# Editing a minibinder against Cse3

The target was the bacterial CRISPR-associated endoribonuclease Cse3.

Target sequence: MFLHRIHLDPRCREARRDLSDPYQLHATLCRAFSPPEQKCPEGEVLWRLEPETDADGSPRVLVQSRTIPDWEGIGVKGWLAAADAPIDLKTRLKLDALTAGQRFRFRLRANPCVTRNGKRLGLLQLVEQERWIQRKGEAHGFALPKLPSLDLSQEGEARVDVRVSQEQMLTGMQHQGNRIRIFSVLYDGLLTVTDSKAFVTVLQTGIGHGKTLGLGLLSVAPMP

Starting binder sequence: MSNSIEEQLKEASDFFDSRLDRRWPIFEENVKRGNKELAEKTFDEILEIMEEDAKTVEAILKQ

The predicted pose of the binder on its target:
């Protein structure tokens, strides 16, 4: 499990195309892991377009991969401005020795949603978005801290301590020419591991829908 | 992923500020309501966060 940060050159036309259409960005990234005209292997890549840019305005893309990428495989001159030194997450996070009770800083861009009548509906209210990530933690072996209560009798209703920001409707063109729209938010916070095996699994597989649109990458960093 | 010291300090500031911003209104409301125990617990959490912030800044500057 490898983590990369790459820097795109916004002077490149294909980079600007990919930054505006997450299906295209995903397709371009896949060229680092598979030959042209082949699909990226399932579960090979998770990625996120970071809201932060370089000082010169170059966009940052965080890429998590199962195998080591060949960035030359992208095949577009000037698309990649730089690639930072890769991180082996197994070694950096000591995943083989991970235990319940360990704490991490985390970031996740995701589509908080609910299924009603066979349709996925985006969760637009902050409290619903908080409950969504809380439920994902329960399912995937991590917990978020709770905010202090305003009333001791309602302590079980305490909201989780998480930053929710960067609301964005992502739009992409499916391979069939249909335009898809998916609601997304950015989560930043603390988590505590509650089930180390489930947590390692979710780091590899990602959380929720829209992974081909740059959603679902759970990135973590040790506490200082 | 090697960020500059300036970027690391900004990221730490944004992170800790967001945690404090979610707690200050809770503290103020508990004081307003006369919930002394809850106000004290909230203030203790605020102090812990400020200590974590200071330790994080120190670690960044010592690297």
């Amino acid at each position: 499990m490898f983590l990369h940060r790459i820097h795109l050159d916004p002077r490149c036309r294909e980079a600007r195309r990919d930054l505006s259409d997450p299906y295209q960005l995903h397709a371009t990234l896949c060229r680092a892991f598979s030959p042209p005209e082949q699909k990226c292997p399932e579960g090979e890549v998770l990625w996120r377009l970071e809201p932060e840019t370089d000082a010169d305005g170059s966009p940052r893309v965080l890429v998590q991969s199962r195998t080591i990428p060949d960035w030359e495989g992208i095949g577009v001159k000037g698309w990649l401005a730089a690639a930072d030194a890769p991180i082996d997450l197994k070694t950096r996070l000591k995943l083989d020795a991970l235990t319940a009770g360990q704490r991490f800083r985390f970031r996740l861009r995701a589509n908080p949603c609910v299924t009603r009548n066979g349709k996925r509906l985006g969760l637009l209210q902050l409290v619903e978005q908080e409950r969504w990530i809380q439920r994902k933690g329960e399912a995937h072996g991590f917990a978020l801290p709770k905010l202090p209560s305003l009333d001791l009798s309602q302590e079980g209703e305490a909201r989780v301590d998480v930053r929710v920001s960067q609301e964005q409707m992502l739009t992409g063109m499916q391979h069939q020419g249909n335009r898809i729209r998916i609601f997304s938010v950015l989560y930043d916070g603390l988590l505590t591991v509650t089930d180390s095996k489930a947590f390692v699994t979710v780091l590899q597989t990602g959380i929720g829908h829209g992974k081909t649109l740059g959603l679902g990458l759970l990135s973590v960093a040790p506490m200082p | 992923m090697s960020n500059s010291i300036e970027e690391q300090l900004k990221e730490a500031s944004d992170f800790f500020d967001s945690r404090l911003d979610r707690r200050w209104p809770i503290f103020e409301e508990n004081v307003k309501r006369g919930n002394k125990e809850l106000a004290e617990k909230t203030f203790d959490e605020i102090l812990e966060i400020m200590e974590e912030d200071a330790k994080t800044v120190e670690a960044i500057l010592k690297q």

All structures and changes in binding described here came from a computer model that predicted and scored each interface, and none was measured.

## Trial 1: I26M

Replacing I26 in the binder's first helix with methionine gave a far lower predicted affinity. The isoleucine had rested against L147 and P148 in a target loop, whereas the variant could not be placed reliably on the target. A compact, branched side chain probably suited this nonpolar patch better than a long, flexible one. The starting design remained the template, the best design so far and the basis for the next edit.

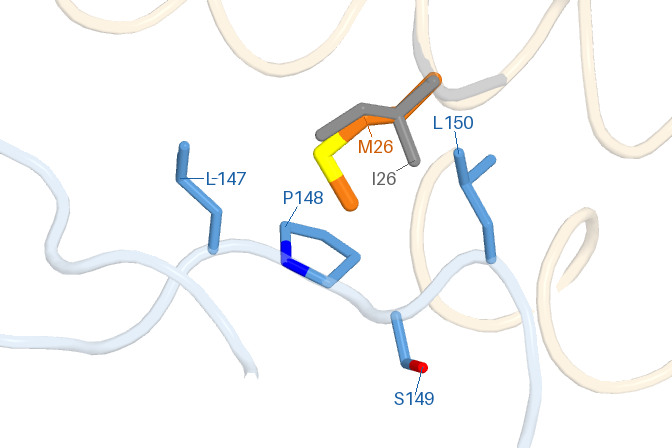
I26M overlaid on the template's pose near target L147 and P148, with the old side chain in gray, the new one in orange and target residues in blue. Each close-up shows one of several predicted models, with close polar atoms joined by dashes; only those that persist from model to model count as bonds in the text.

## Trial 2: N30L

N30L, farther along the first helix, ranked about level with the template and was not kept. Leucine preserved the contact with target L150 but could not form asparagine's hydrogen bond to the backbone of target S149. Binder R33 gained contact with target L150, while binder N35 lost its hydrogen bond to that residue and binder E45 left target P148. These changes seemed either minor or offsetting.

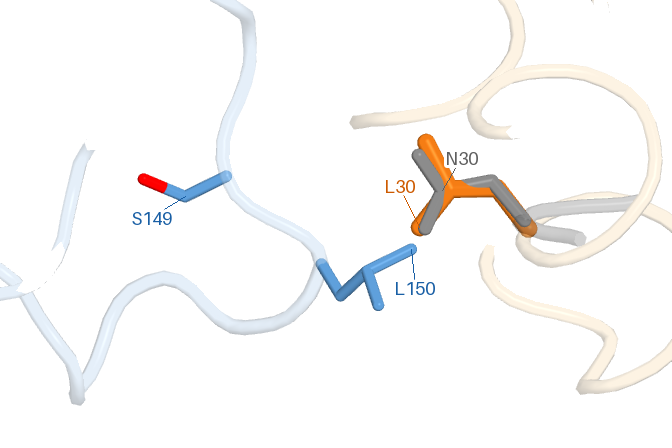
N30L beside target S149 and L150.

## Trial 3: R23M

The first-helix edit R23M was far inferior by the score and was discarded. Arginine had lain against target L147 while forming a salt bridge with target D161. With methionine, no dependable binding arrangement emerged. Methionine can mimic arginine's nonpolar stem but not its polar tip, so the loss of a partner for D161 was a plausible cause.

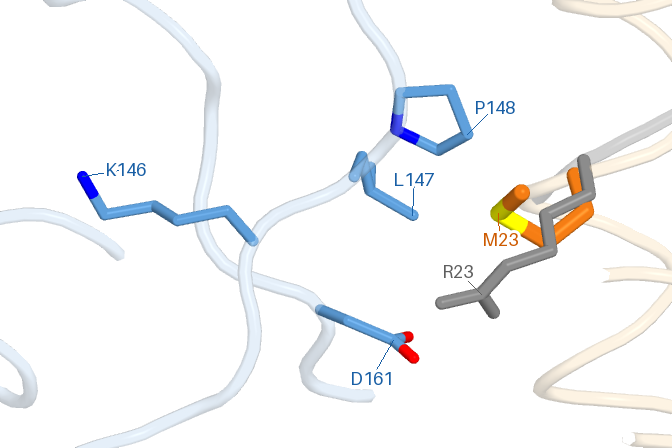
R23M overlaid on the template's pose near target L147, P148 and D161.

## Trial 4: T42W

With T42W in the second helix, the design ranked far lower, and the template stood. The small threonine had touched target P148, but the tryptophan variant's position on the target was uncertain. Its bulky rings may have crowded the place where the target loop met both binder helices.

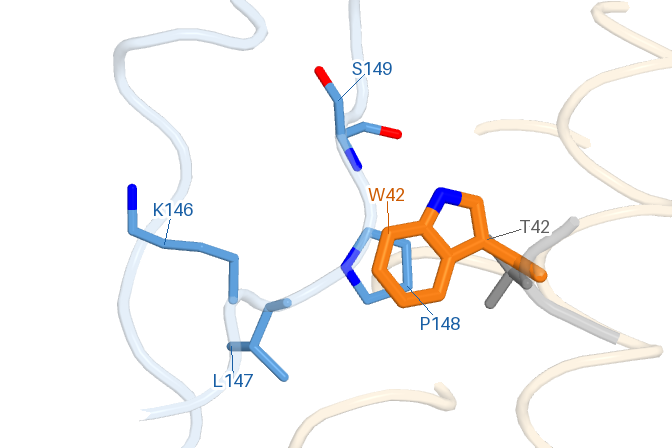
T42W superimposed on the template's pose beside target K146 through S149.

## Trial 5: F15I

Predicted affinity was much lower after F15I, and the edit was dropped. From the first helix, phenylalanine had covered R105, G189 and L190 on the target's strands. The variant yielded no trustworthy complex. Isoleucine, although also hydrophobic, presumably lacked the reach and flat face that let a ring lie over a glycine and alongside an arginine.

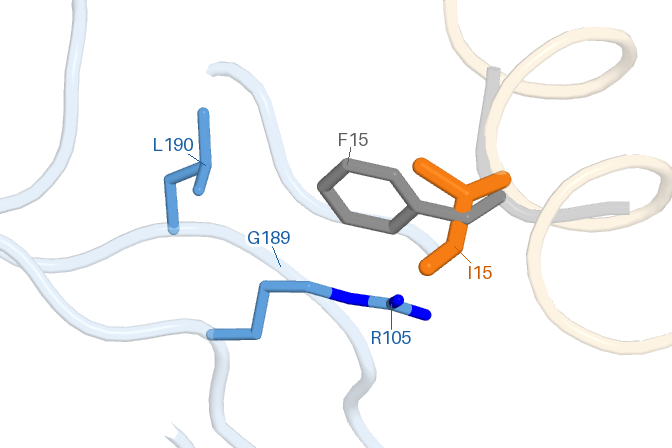
F15I placed on the template's pose near target R105, G189 and L190.

## Trial 6: N3F

N3F, in the binder's N-terminal loop, was superior by the score. Asparagine had hydrogen-bonded to target R5, whereas phenylalanine lay against both R5 and target I87. Binder M1 withdrew from target R5, L62 and I87, suggesting that the ring took over a partly hydrophobic patch.

Elsewhere, binder E7 gained a salt bridge with target R5, binder F16 reached target M223, and binder R23 met target P148. The benefit may therefore have included better seating of the first helix. The N3F variant became the template.

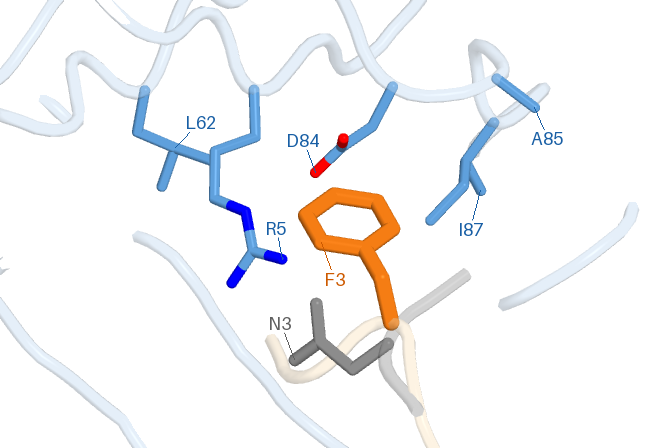
N3F near target R5, L62 and I87, with the earlier binder overlaid on the new pose.

## Trial 7: A59S

A59S, near the end of the second helix, left predicted affinity essentially unchanged. Alanine and serine both touched target P224, and the added hydroxyl apparently offered nothing useful against the proline ring. The template kept its alanine.

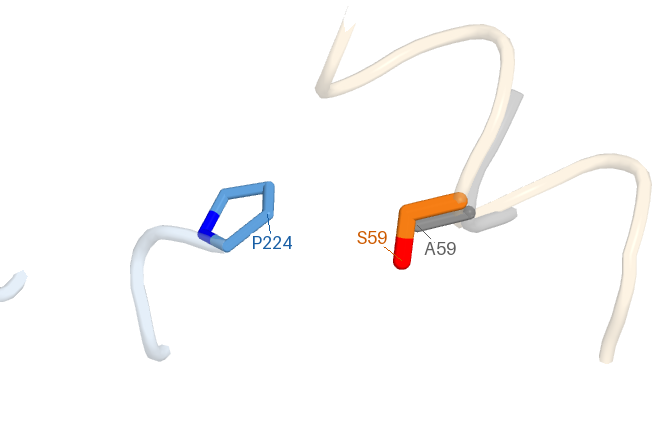
A59S next to target P224.

## Trial 8: F15G

The F15G variant ranked far lower than the template and was set aside. Glycine removed the side chain that had covered target R105, G189 and L190, and the complex could no longer be predicted with confidence. Glycine may also have loosened the helix, but the similar result with isoleucine pointed to the missing ring as the shared cause.

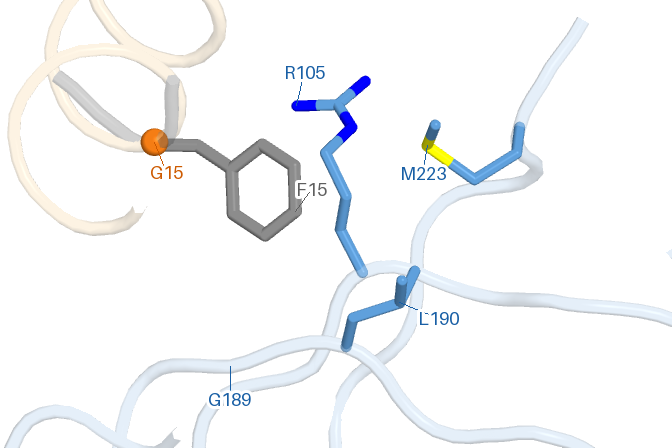
F15G overlaid on the template's pose near target R105, G189, L190 and M223.

## Trial 9: F3I

F3I lowered predicted affinity, so phenylalanine stayed. Isoleucine still touched target R5 but missed target I87, and the contacts that binder E7, F16 and R23 had gained with N3F disappeared. A new hydrogen bond from binder S2 to target D84 and a contact between binder R33 and target L150 did not compensate. The position seemed to reward the ring's size and shape beyond hydrophobicity alone.

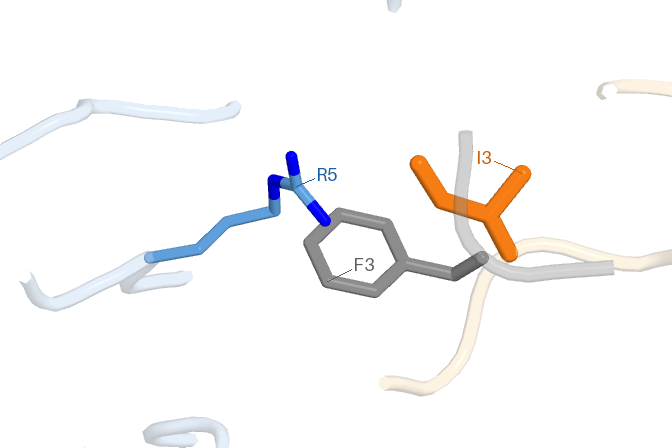
F3I beside target R5, with the earlier binder superimposed on the new pose.

## Trial 10: K55Q

By the score, the second-helix edit K55Q was comparable to the template, and it was not adopted. Lysine and glutamine each only grazed target P224, which probably explained why removing the charge mattered little. Binder R22 gained packing against target D161, while binder L38 and A59 lost contact with target D151 and P224, respectively.

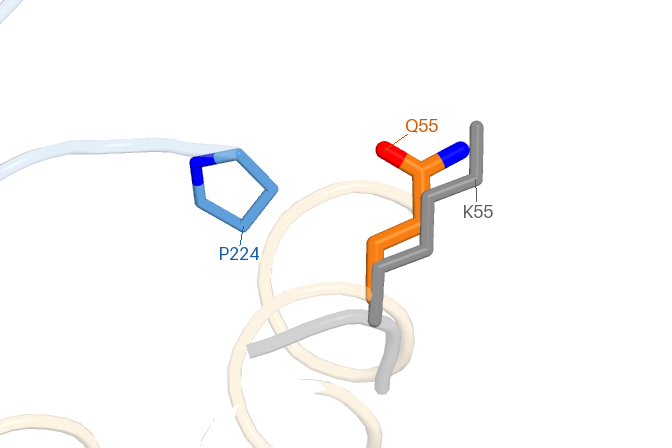
K55Q near target P224.

## Trial 11: E7R

Reversing a first-helix charge with E7R made the design far inferior by the score. Glutamate had formed salt bridges with target R5 and R60, whereas arginine put a positive charge close to R60. Binder F3, F15 and F16 also lost their respective contacts with target I87, L190 and M223. Repulsion in place of attraction likely disturbed the surrounding packing, and the template retained E7.

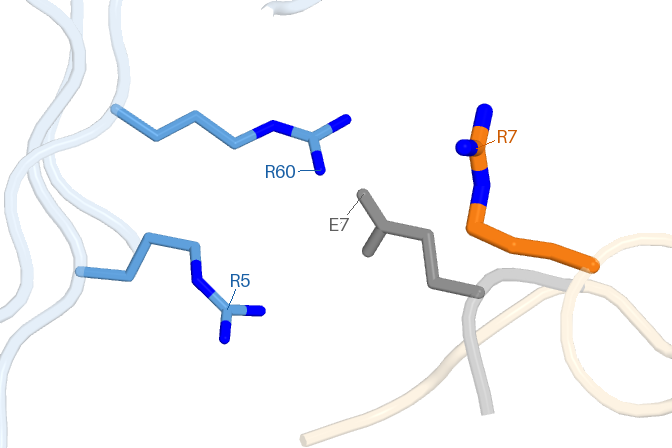
E7R with target R5 and R60.

## Trial 12: N35M

N35M, in the loop between the binder's helices, ranked about the same and was not carried forward. A hydrogen bond to the backbone of target L150 gave way to packing against target D151 and L152. Binder N30 now bonded to that backbone, and binder R33 formed a salt bridge with target D151, although binder N30 and L38 no longer packed against L150. This edge of the interface appeared able to trade one interaction for another.

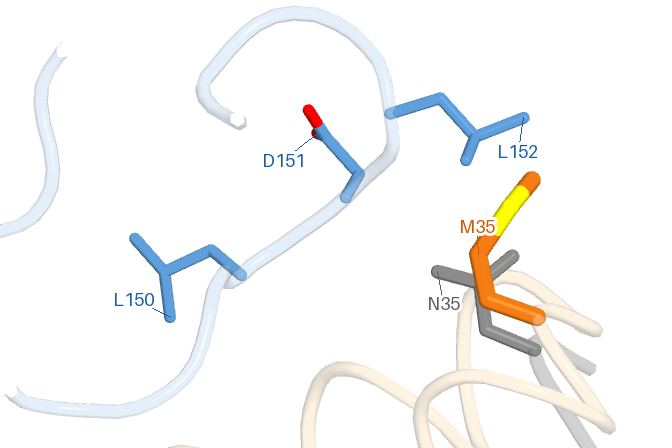
N35M alongside target L150, D151 and L152.

## Trial 13: E52D

Shortening an acidic side chain in the second helix with E52D gave a higher predicted affinity. Both glutamate and aspartate formed a salt bridge with target R103 and touched target M223. Nearby, binder K55 replaced binder A59 against target P224. These contacts did not clearly explain the gain, though the shorter aspartate may have held the bridge with less flexibility to lose. E52D joined N3F in the template.

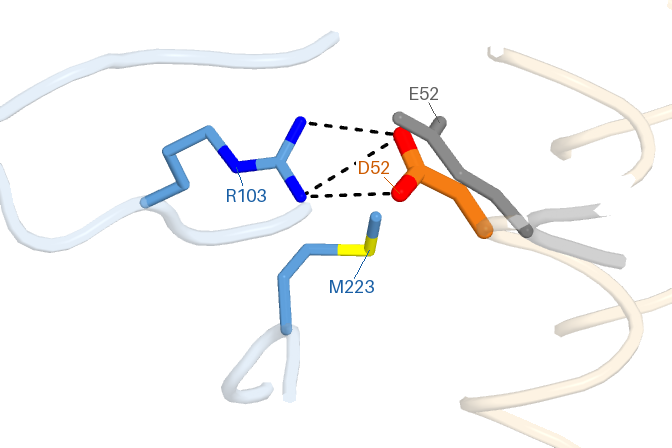
E52D beside target R103 and M223.

## Trial 14: F15I

Repeated on the template carrying N3F and E52D, F15I again ranked far lower and was rejected. Without the ring over target R105, G189 and L190, the binder once more had no reliable placement. The improvements elsewhere evidently could not substitute for this contact.

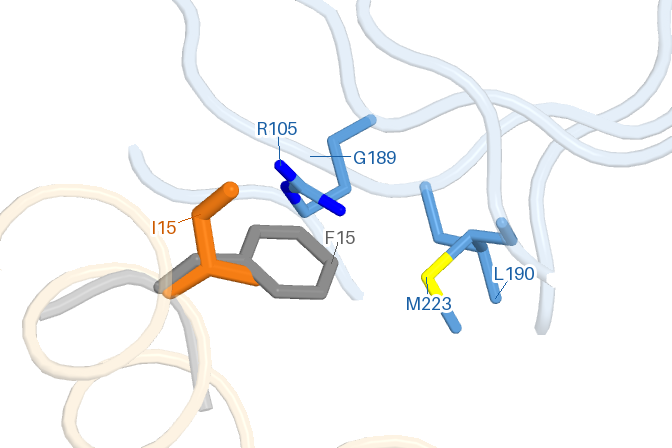
F15I overlaid on the updated template's pose near target R105, G189, L190 and M223.

## Trial 15: R23H

Predicted affinity held roughly steady with R23H, and the template kept arginine. Histidine preserved the packing against target L147 and P148 and replaced the salt bridge to target D161 with a hydrogen bond. Set beside R23M, which was tested on an earlier template, this suggested that a polar partner for D161 mattered more than a full positive charge.

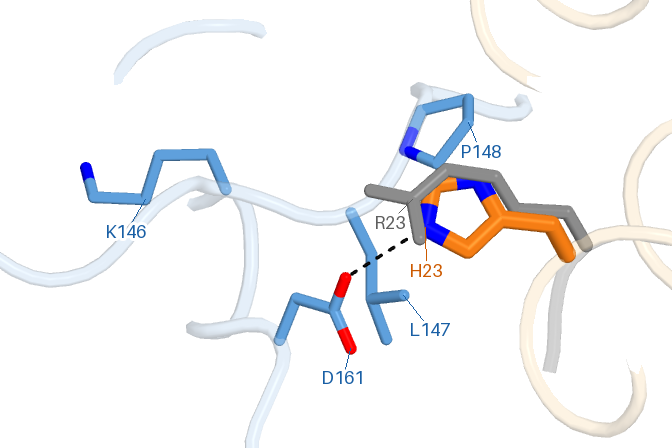
R23H near target L147, P148 and D161.

## The design with N3F and E52D

The best design carried N3F and E52D. It ranked far higher than the starting binder, and its interface was predicted with confidence.

Final binder sequence: MSFSIEEQLKEASDFFDSRLDRRWPIFEENVKRGNKELAEKTFDEILEIMEDDAKTVEAILKQ

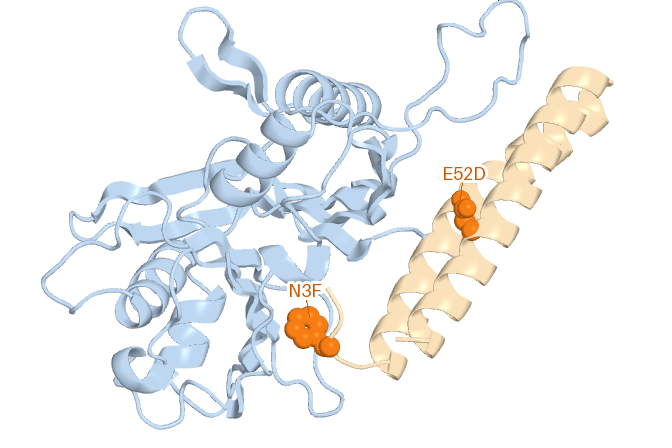
The final complex, with the target in pale blue, the binder in pale orange and the side chains changed by N3F and E52D as orange spheres.

## What the predictions favored against Cse3

The predictions favored aromatic rings at two binder positions: F15 over target R105, G189 and L190, and F3 against target L3, R5, L62 and I87. They also favored acidic residues facing the target's arginines, with binder E7 at target R5 and R60, and aspartate over glutamate at binder position 52, facing target R103. Around target L147 and P148, the preferred binder residues were a branched hydrophobic I26, a small T42, and an arginine or histidine at position 23 that could both pack and bond to target D161.

The edits to avoid were those that removed either ring, put a positive charge at binder position 7, introduced methionine at 23 or 26, or added tryptophan's bulk at 42. Binder positions 30, 35, 55 and 59 each tolerated the one replacement tried, with no clear change in predicted affinity.